The target is a DUF4926 domain-containing protein from Methylobacterium.

Target sequence: MVVDSRSPADRAPTGTAFRELDRVRTLAEVIGEDGERVPVGSTGTIVAVWGAGAAFDVEFTRPVEALAAIAPEDLVLVERAGA

Starting nanobody, numbered sequentially along the chain: QVQLVESGGGLVQAGGSLRLSCAASGFISPEYLTGWYRQAPGKQRELVAAIYSNGYIKYADFVKGRFTISRGNAKNTVYLQMNSLSVEDTAVYYCATRQWDYEGGRITRYWGQGTQVTVSS

Structure prediction before any mutation:
Amino acid sequence: MVVDSRSPADRAPTGTAFRELDRVRTLAEVIGEDGERVPVGSTGTIVAVWGAGAAFDVEFTRPVEALAAIAPEDLVLVERAGA
Amino acid sequence: QVQLVESGGGLVQAGGSLRLSCAASGFISPEYLTGWYRQAPGKQRELVAAIYSNGYIKYADFVKGRFTISRGNAKNTVYLQMNSLSVEDTAVYYCATRQWDYEGGRITRYWGQGTQVTVSS
């Protein structure tokens, strides 16, 4: 059987716990608290963790300013807060 | 159940100030956000300012440093100090909270009844 050497999708769902102030990218379009449409692939900062990681509030500044609650399966890590 | 009571609205001249208060009673989750929203006639409700239980604060761009959200220590009270008011700030201002419901595993939201702010020229 041929082994595919390409990397998995750019999602990072496995083993990574997101934290406050992590920079993340959304894998789906999300609707912000005030109805803003945040395109897929937008990056933002986690400003709150809900339910020990069941959901995250993410603040976006580009292309639109928005605050949205996003499930971890719809996020990938861009940059870990503080190292 | 959480109940929210706003106070401090009223009529004020342009350039003036008002201080809104939102007092929460009932069960308050350790994970919560309290915010002020406003709705002018014919417009959609919009966020003005929010403060999270972790201390993070968000302001809408239109605030431009004129308003300050803060939390009282012992009373589960959140304030909105509004300075340099203009006619465009005329709206019903609502307090709202979002909190993590551990029993249901979801974010729940509660709204106050709103307080009218009217800015005259």
């Amino acid at each position: 059987m041929v082994v595919d050497s390409r990397s998995p999708a750019d999602r990072a769902p496995t083993g990574t716990a997101f934290r406050e102030l992590d920079r993340v990218r959304t894998l789906a379009e999300v609707i912000g608290e005030d109805g803003e449409r945040v395109p897929v692939g937008s990056t933002g900062t986690i400003v709150a963790v809900w339910g020990a990681g069941a959901a995250f509030d993410v603040e976006f500044t580009r292309p639109v300013e928005a605050l949205a609650a996003i499930a971890p399966e719809d996020l990938v890590l861009v940059e870990r807060a503080g190292a | 159940q959480v109940q929210l009571v706003e106070s401090g609205g009223g009529l004020v001249q342009a350039g003036g100030s008002l201080r809104l208060s939102c007092a929460a009673s009932g069960f308050i989750s350790p994970e919560y956000l309290t915010g002020w929203y406003r709705q002018a006639p014919g417009k959609q409700r919009e966020l003005v300012a929010a403060i999270y239980s972790n201390g993070y604060i968000k302001y809408a761009d239109f605030v431009k440093g004129r308003f300050t959200i803060s939390r009282g220590n012992a009373k589960n009270t959140v304030y909105l100090q509004m300075n340099s008011l203009s006619v465009e700030d005329t709206a019903v201002y609502y307090c709202a909270t979002r909190q993590w419901d551990y029993e249901g595993g979801r974010i729940t939201r509660y709204w106050g009844q709103g307080t009218q702010v009217t800015v005259s020229s």

Every structure and binding outcome here is predicted by modelling, and none is measured.

What would you expect E31Y and L33R to do to binding, if anything? In the binder's CDR1, Glu31 rests on target Trp50 and hydrogen-bonds to the backbone of target Gly51, while Leu33 only grazes Trp50.

They are predicted to weaken it, so the start remains the running best. The binder shifts, its Arg33 reaching target Glu33 and Leu67 while its Tyr31 hardly meets Trp50. The new salt bridges probably cannot repay the hydrogen bonds lost at binder positions 31, 52 and 56.

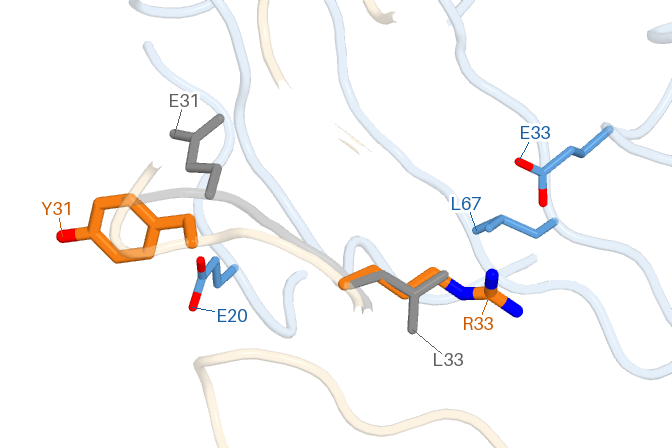
E31Y and L33R near target Glu20, Glu33 and Leu67, the old binder overlaid on the new pose, with old side chains gray, new ones orange and target residues blue. The close-ups each come from a single predicted structure, whose polar contacts are dashed; only those that persist from model to model count as bonds in the text.

Do Y52E, K58H and I107Q help or harm? Binder Tyr52 lies against target Val47, Ala48 and Asp57, hydrogen-bonding to the last; Lys58 forms a salt bridge with target Glu59; and Ile107 leans on target Trp50.

They harm predicted binding greatly, and the model cannot place the variant reliably. A glutamate beside target Asp57 could be repelled, though this step does not separate the three replacements.

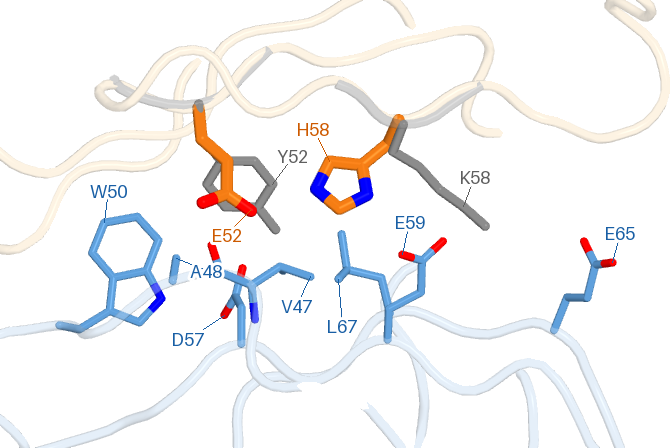
Y52E and K58H, overlaid on the earlier pose, near target Val47, Asp57 and Glu59.

How does a variant with E31Y, R98Y and W100F fare against the running best? Binder Glu31 touches target Trp50 and Gly51. In CDR3, Arg98 forms salt bridges with target Glu33 and Asp57, and Trp100 covers target Trp50, Gly51 and Ala54.

It fares far worse in the prediction, with no dependable pose. Removing a positive charge from between two acidic residues is one plausible cause.

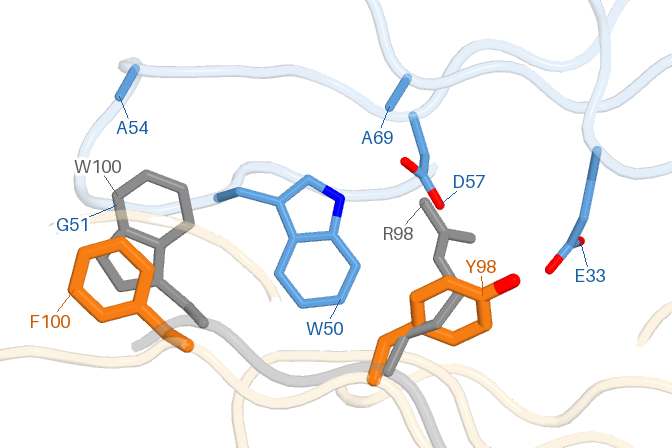
R98Y and W100F, overlaid on the earlier pose, near target Glu33, Trp50 and Asp57.

Can E31D, L33R and Y52F improve the modelled affinity? Binder Glu31 holds target Trp50 and Gly51, Leu33 brushes that tryptophan, and Tyr52 sits on target Val47 and Ala48 while bonding to Asp57.

No, predicted affinity is steady, and the start is retained. Binder Asp31 keeps the glutamate's contacts, and Phe52 loses the hydrogen bond but adds packing on target Leu67. Binder Arg33 pairs with target Glu33 and Asp57, while binder Arg98 gives up Asp57, so gains and losses may cancel.

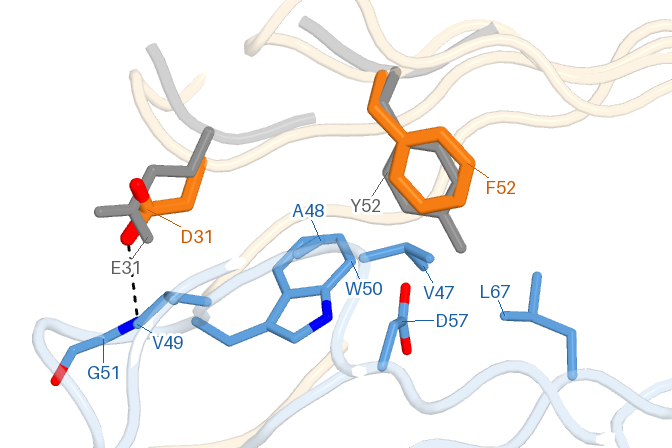
Y52F and E31D beside target Val47, Trp50, Gly51 and Asp57.

Would you predict better or worse binding with Y32M, N54W and W100F? Binder Tyr32 skims target Trp50, Asn54 hydrogen-bonds to target Glu20 and the Val47 backbone, and Trp100 lies over target Trp50, Gly51 and Ala54.

Neither: it is computed to be about the same, and nothing is carried forward. Binder Met32 stays peripheral, and Phe100 loses target Ala54. Binder Trp54 keeps the backbone bond and rests against target Glu20, Leu21 and Val47, which may offset the lost bond to Glu20.

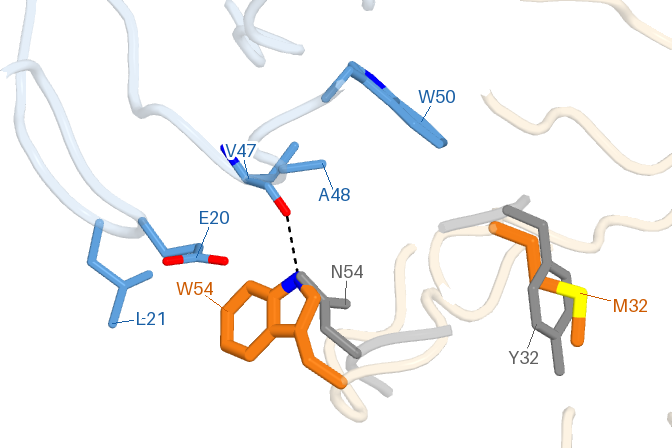
N54W and Y32M beside target Glu20, Leu21, Val47 and Trp50.

What do you expect from K58H alone, given that binder Lys58 forms a salt bridge with target Glu59?

It is predicted to strengthen binding greatly, and this variant becomes the running best. His58 hydrogen-bonds to target Glu59 and fits against both Glu59 and Leu67. Elsewhere, binder Leu33 settles onto target Trp50, and binder Asp61 onto target Glu65. The compact ring seems to suit this partly polar, partly hydrophobic spot better than a flexible lysine. The earlier loss with K58H therefore probably comes from its companions, Y52E and I107Q.

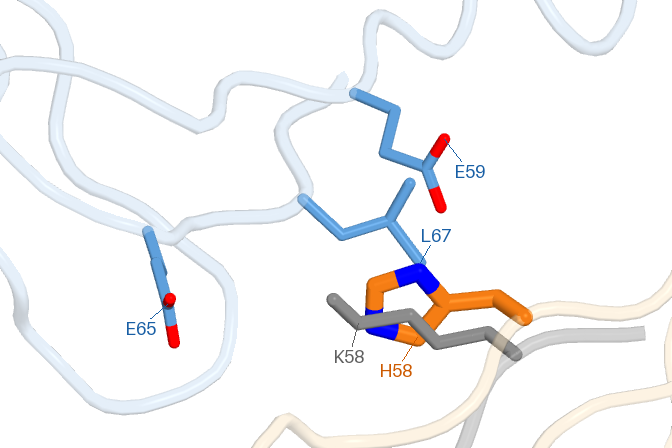
K58H beside target Glu59, Glu65 and Leu67.

With His58 in place, do E31I and R98W help or harm? Binder Glu31 contacts target Trp50 and the Gly51 backbone, and Arg98 pairs with target Glu33 and Asp57.

They do great harm in the model, which finds no convincing arrangement for the complex. Isoleucine has no side-chain group for hydrogen bonding and tryptophan has no charge, so either replacement could be responsible.

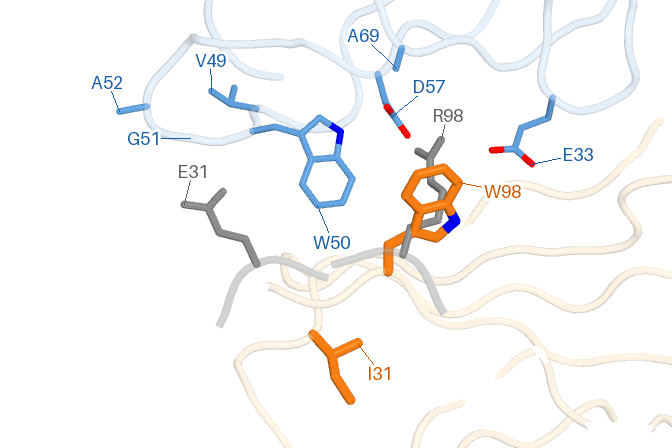
R98W and E31I, overlaid on the earlier pose, near target Glu33, Trp50, Gly51 and Asp57.

How does the binder fare with Y56F and Q99L? Its Tyr56 lies along target Val47 and Glu59 and hydrogen-bonds to the latter, while its Gln99 has only marginal contact with target Trp50.

It is predicted to fare far worse than the running best. Binder Phe56 preserves the packing but lacks the hydroxyl for the bond, and Leu99 remains at the margin. The missing bond is the visible suspect, although this pair alone cannot divide the blame.

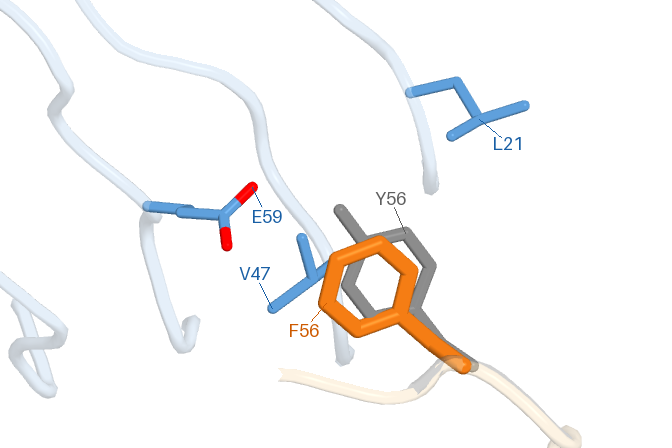
Y56F beside target Leu21, Val47 and Glu59.

Does N54I improve the computed affinity? Binder Asn54 rests against target Glu20 and hydrogen-bonds to both that residue and the backbone of target Val47.

No, predicted affinity drops sharply, and the binder's placement becomes uncertain. Size is an unlikely cause, since the larger tryptophan is tolerated in an earlier combination. Asparagine and tryptophan both carry a side-chain NH and isoleucine does not, which suggests that this position needs a donor for the target backbone.

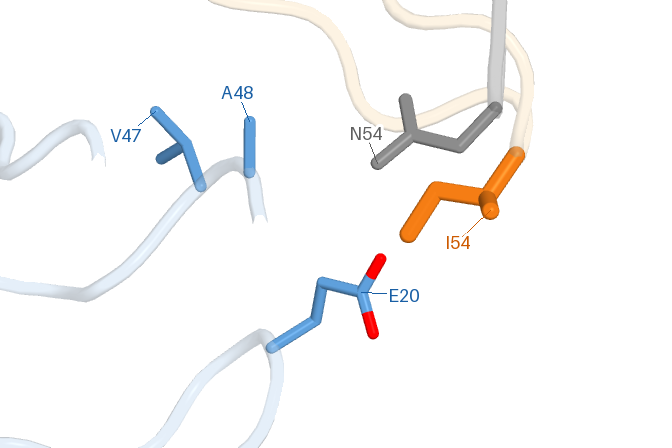
N54I beside target Glu20, Val47 and Ala48.

Would you expect a variant with L33F and R98Y to bind better or worse? Binder Leu33 now rests on target Trp50, while Arg98 bridges target Glu33 and Asp57.

Far worse than the running best, by prediction, and without a trustworthy pose. Again an aromatic residue at binder position 98 accompanies a large loss, pointing to the missing charge, though crowding by Phe33 cannot be excluded.

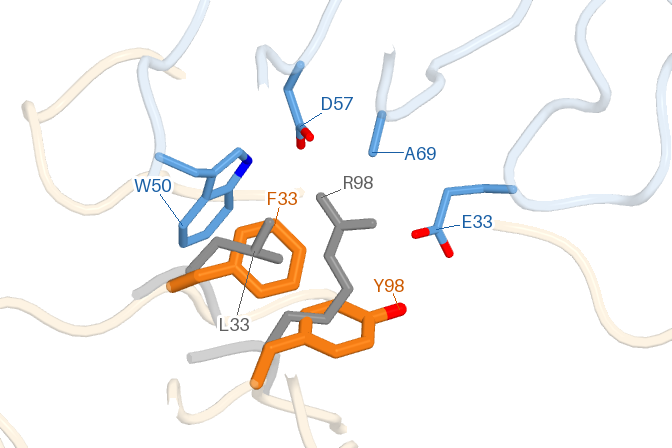
R98Y and L33F, overlaid on the earlier pose, near target Glu33, Trp50 and Asp57.

What might Y52F, N54V and Y56I do to modelled binding? The binder's Tyr52, Asn54 and Tyr56 gather around target Val47 and hydrogen-bond to target Asp57, Glu20 and Glu59, respectively.

They are expected to weaken it severely, and no reliable complex emerges. All three side chains lose their polar groups. Since Phe52 is tolerated in another combination, suspicion falls more on positions 54 and 56.

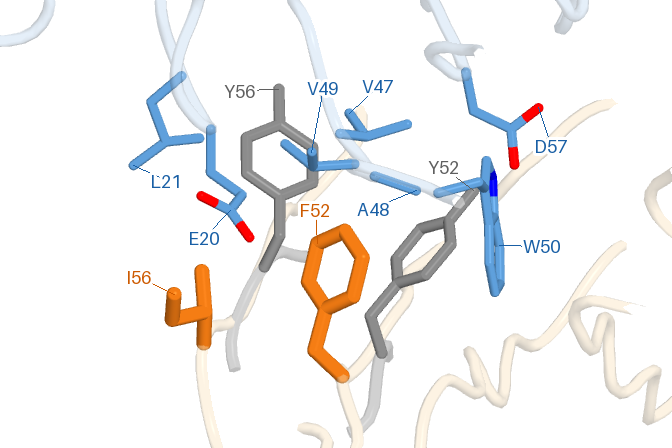
Y52F and Y56I beside target Glu20, Val47, Ala48 and Asp57.

Does Q99L by itself help or harm, when binder Gln99 scarcely reaches target Trp50?

It harms predicted binding. Leu99 is just as marginal, so the contacts do not explain the result. The loss is smaller than with Y56F included, however, which supports a role for the hydroxyl of binder Tyr56.

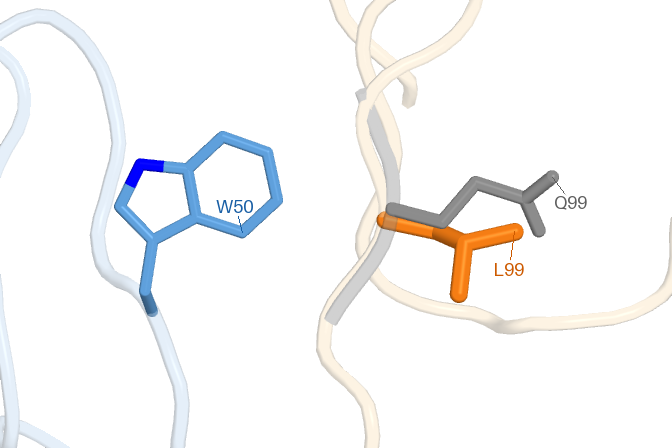
Q99L beside target Trp50.

How do E31R, Y32R and Y56H fare together? Binder Glu31 meets target Trp50 and Gly51, Tyr32 grazes the same tryptophan, and Tyr56 touches target Val47 and bonds to Glu59.

They fare far worse in the model, leaving no pose firm enough to interpret. Histidine may be too short to stand in for the tyrosine, or the arginines may fit poorly. Extra positive charge is evidently no guarantee against an acidic target.

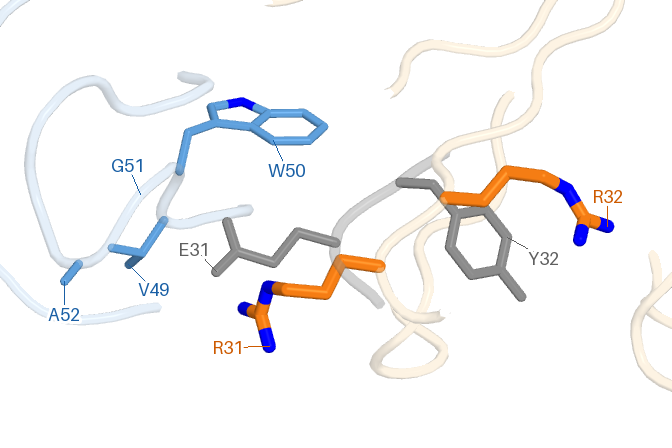
E31R and Y32R, overlaid on the earlier pose, near target Val49, Trp50 and Gly51.

Do G104R and I107L, both in CDR3, improve the modelled affinity? Binder Gly104 has no consistent partner on the target, and Ile107 lies against target Trp50.

Yes, predicted affinity improves, and both replacements join His58 in the running best. Binder Leu107 keeps the contact with Trp50, while Arg104 finds no lasting partner. The contacts leave the gain unexplained, though long-range attraction to the acidic target or a less flexible loop might contribute.

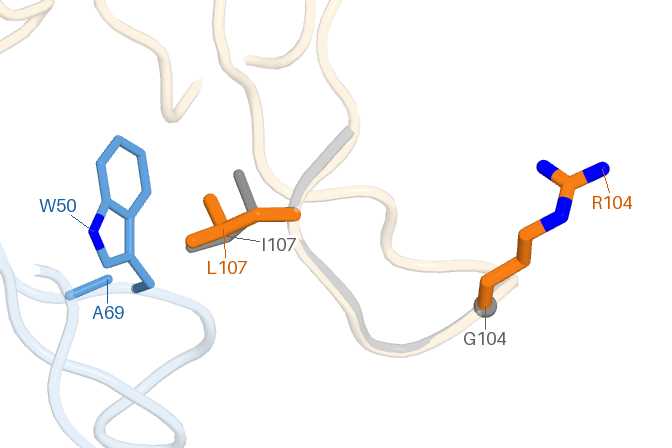
I107L and G104R with target Trp50 and Ala69.

Would Y56N, W100Y and Y102Q make predicted binding better or worse? Binder Tyr56 engages target Val47 and Glu59, Trp100 spans target Trp50, Gly51 and Ala54, and Tyr102 just brushes that glycine.

Far worse than the running best, says the model, which cannot settle on a pose. Shrinking three aromatic side chains probably removes packing, and asparagine may not reach target Glu59.

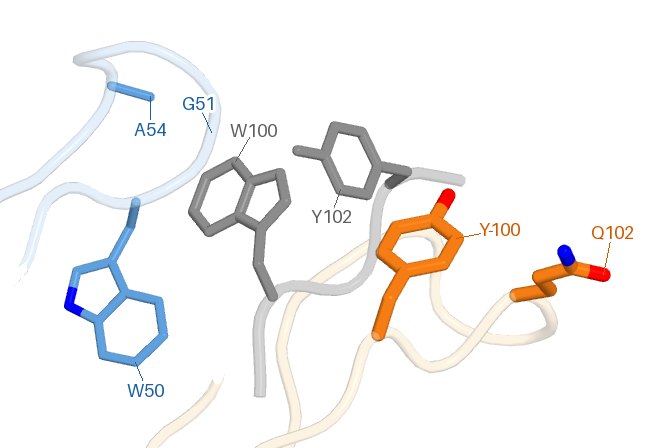
W100Y and Y102Q, overlaid on the earlier pose, near target Trp50, Gly51 and Ala54.

What would you expect of L33E, L107I and R109K? The binder's Leu33 and Leu107 both rest on target Trp50, and its Arg109 forms a salt bridge with target Glu33.

They are predicted to strengthen binding and are carried forward, returning position 107 to isoleucine. The binder's new Glu33 and Ile107 still touch Trp50, and its Lys109 keeps the salt bridge. Binder Arg98 gains packing on target Glu33 and Trp50. Meanwhile, binder Tyr37 and Leu47 lose hydrogen bonds to target Glu33 and Asp34, and binder Tyr52 leaves Trp50. A better-seated Arg98 may outweigh those losses, but no single replacement can take the credit.

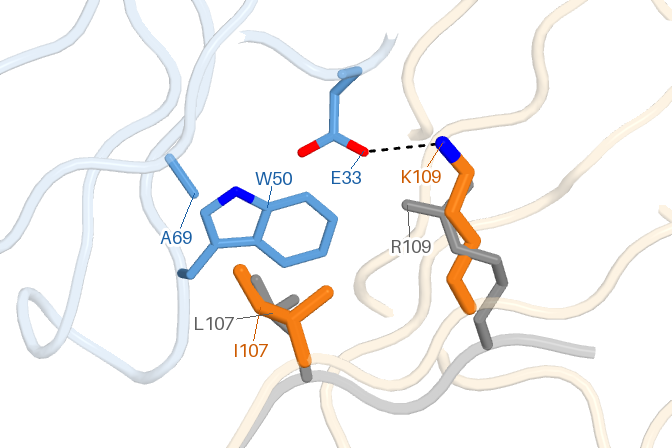
L107I and R109K beside target Glu33, Trp50 and Ala69.

Does Y56K help or harm? Binder Tyr56 still lies across target Val47 and Glu59, with a hydrogen bond to the glutamate.

It harms predicted binding greatly. Lys56 turns to form a salt bridge with target Glu20, and binder Asn54 loses its bond to that residue. Binder Tyr52 also loses packing on target Val47, as does binder Tyr37 on target Glu33. The new charge pair appears to disturb more than it supplies.

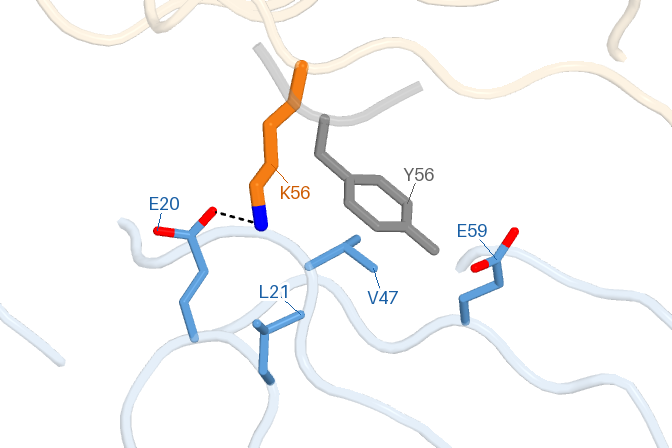
Y56K beside target Glu20, Leu21, Val47 and Glu59.

How does a variant with Y32I, Y52L and R98N compare with the running best? Binder Tyr32 skims target Trp50, Tyr52 contacts target Val47, Ala48 and Asp57, and Arg98 rests on target Trp50 while pairing with target Glu33 and Asp57.

It is computed to fare far worse, with no credible placement. The likely reason is that both binder partners of target Asp57 disappear at once.

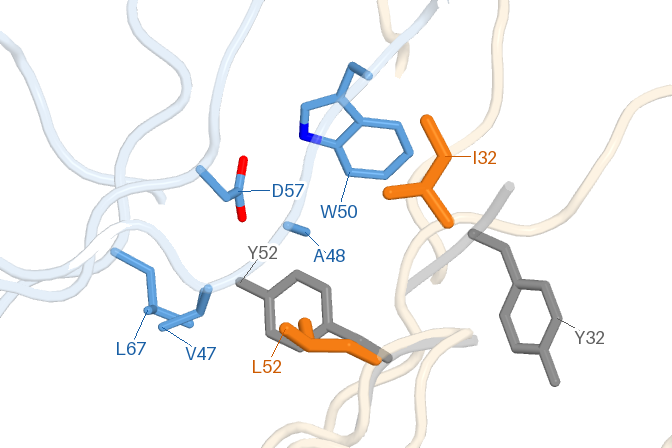
Y52L and Y32I, overlaid on the earlier pose, near target Val47, Trp50 and Asp57.

The best design overall carries L33E, K58H, G104R and R109K. It is predicted to bind far better than the start, and its interface is modelled with confidence.

Final sequence: QVQLVESGGGLVQAGGSLRLSCAASGFISPEYETGWYRQAPGKQRELVAAIYSNGYIHYADFVKGRFTISRGNAKNTVYLQMNSLSVEDTAVYYCATRQWDYERGRITKYWGQGTQVTVSS

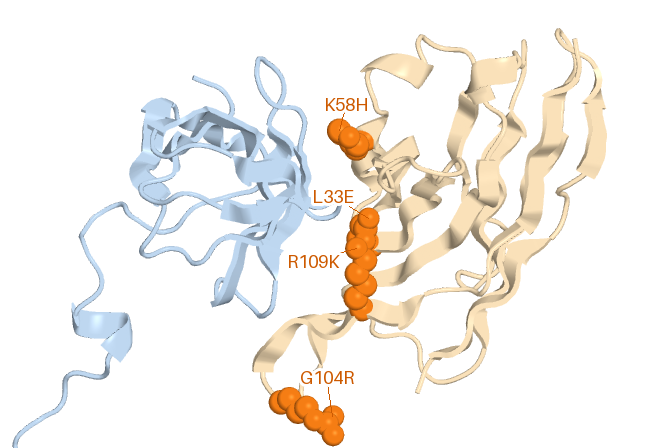
The whole final complex, with the target pale blue, the binder pale orange and the side chains that differ from the start as orange spheres.

So what does this target want from a binder? Along its strands, the predictions favor CDR2 side chains that combine packing with hydrogen bonding. The clearest cases are histidine at binder position 58, against target Glu59 and Leu67, and tyrosine at 56, against target Val47 and Glu59. Position 54 appears to need a donor for the target's Val47 backbone, and position 52 an aromatic ring over target Val47 and Ala48.

At target Glu33 and Asp57, the predictions favor arginine at binder position 98, although it is only ever replaced alongside other residues. Lysine or arginine at 109 supplies another salt bridge to target Glu33. Around target Trp50, the favored binder has an acidic residue at 31, a large aromatic at 100 and isoleucine or leucine at 107.

The predictions argue against stripping the donors from binder positions 54 and 56, removing the charge at 98, or putting leucine in place of the seemingly idle Gln99. They also discourage choosing a positive residue merely because the target is acidic: at both 56 and 58, a ring that packs and hydrogen-bonds is predicted to do far better than lysine.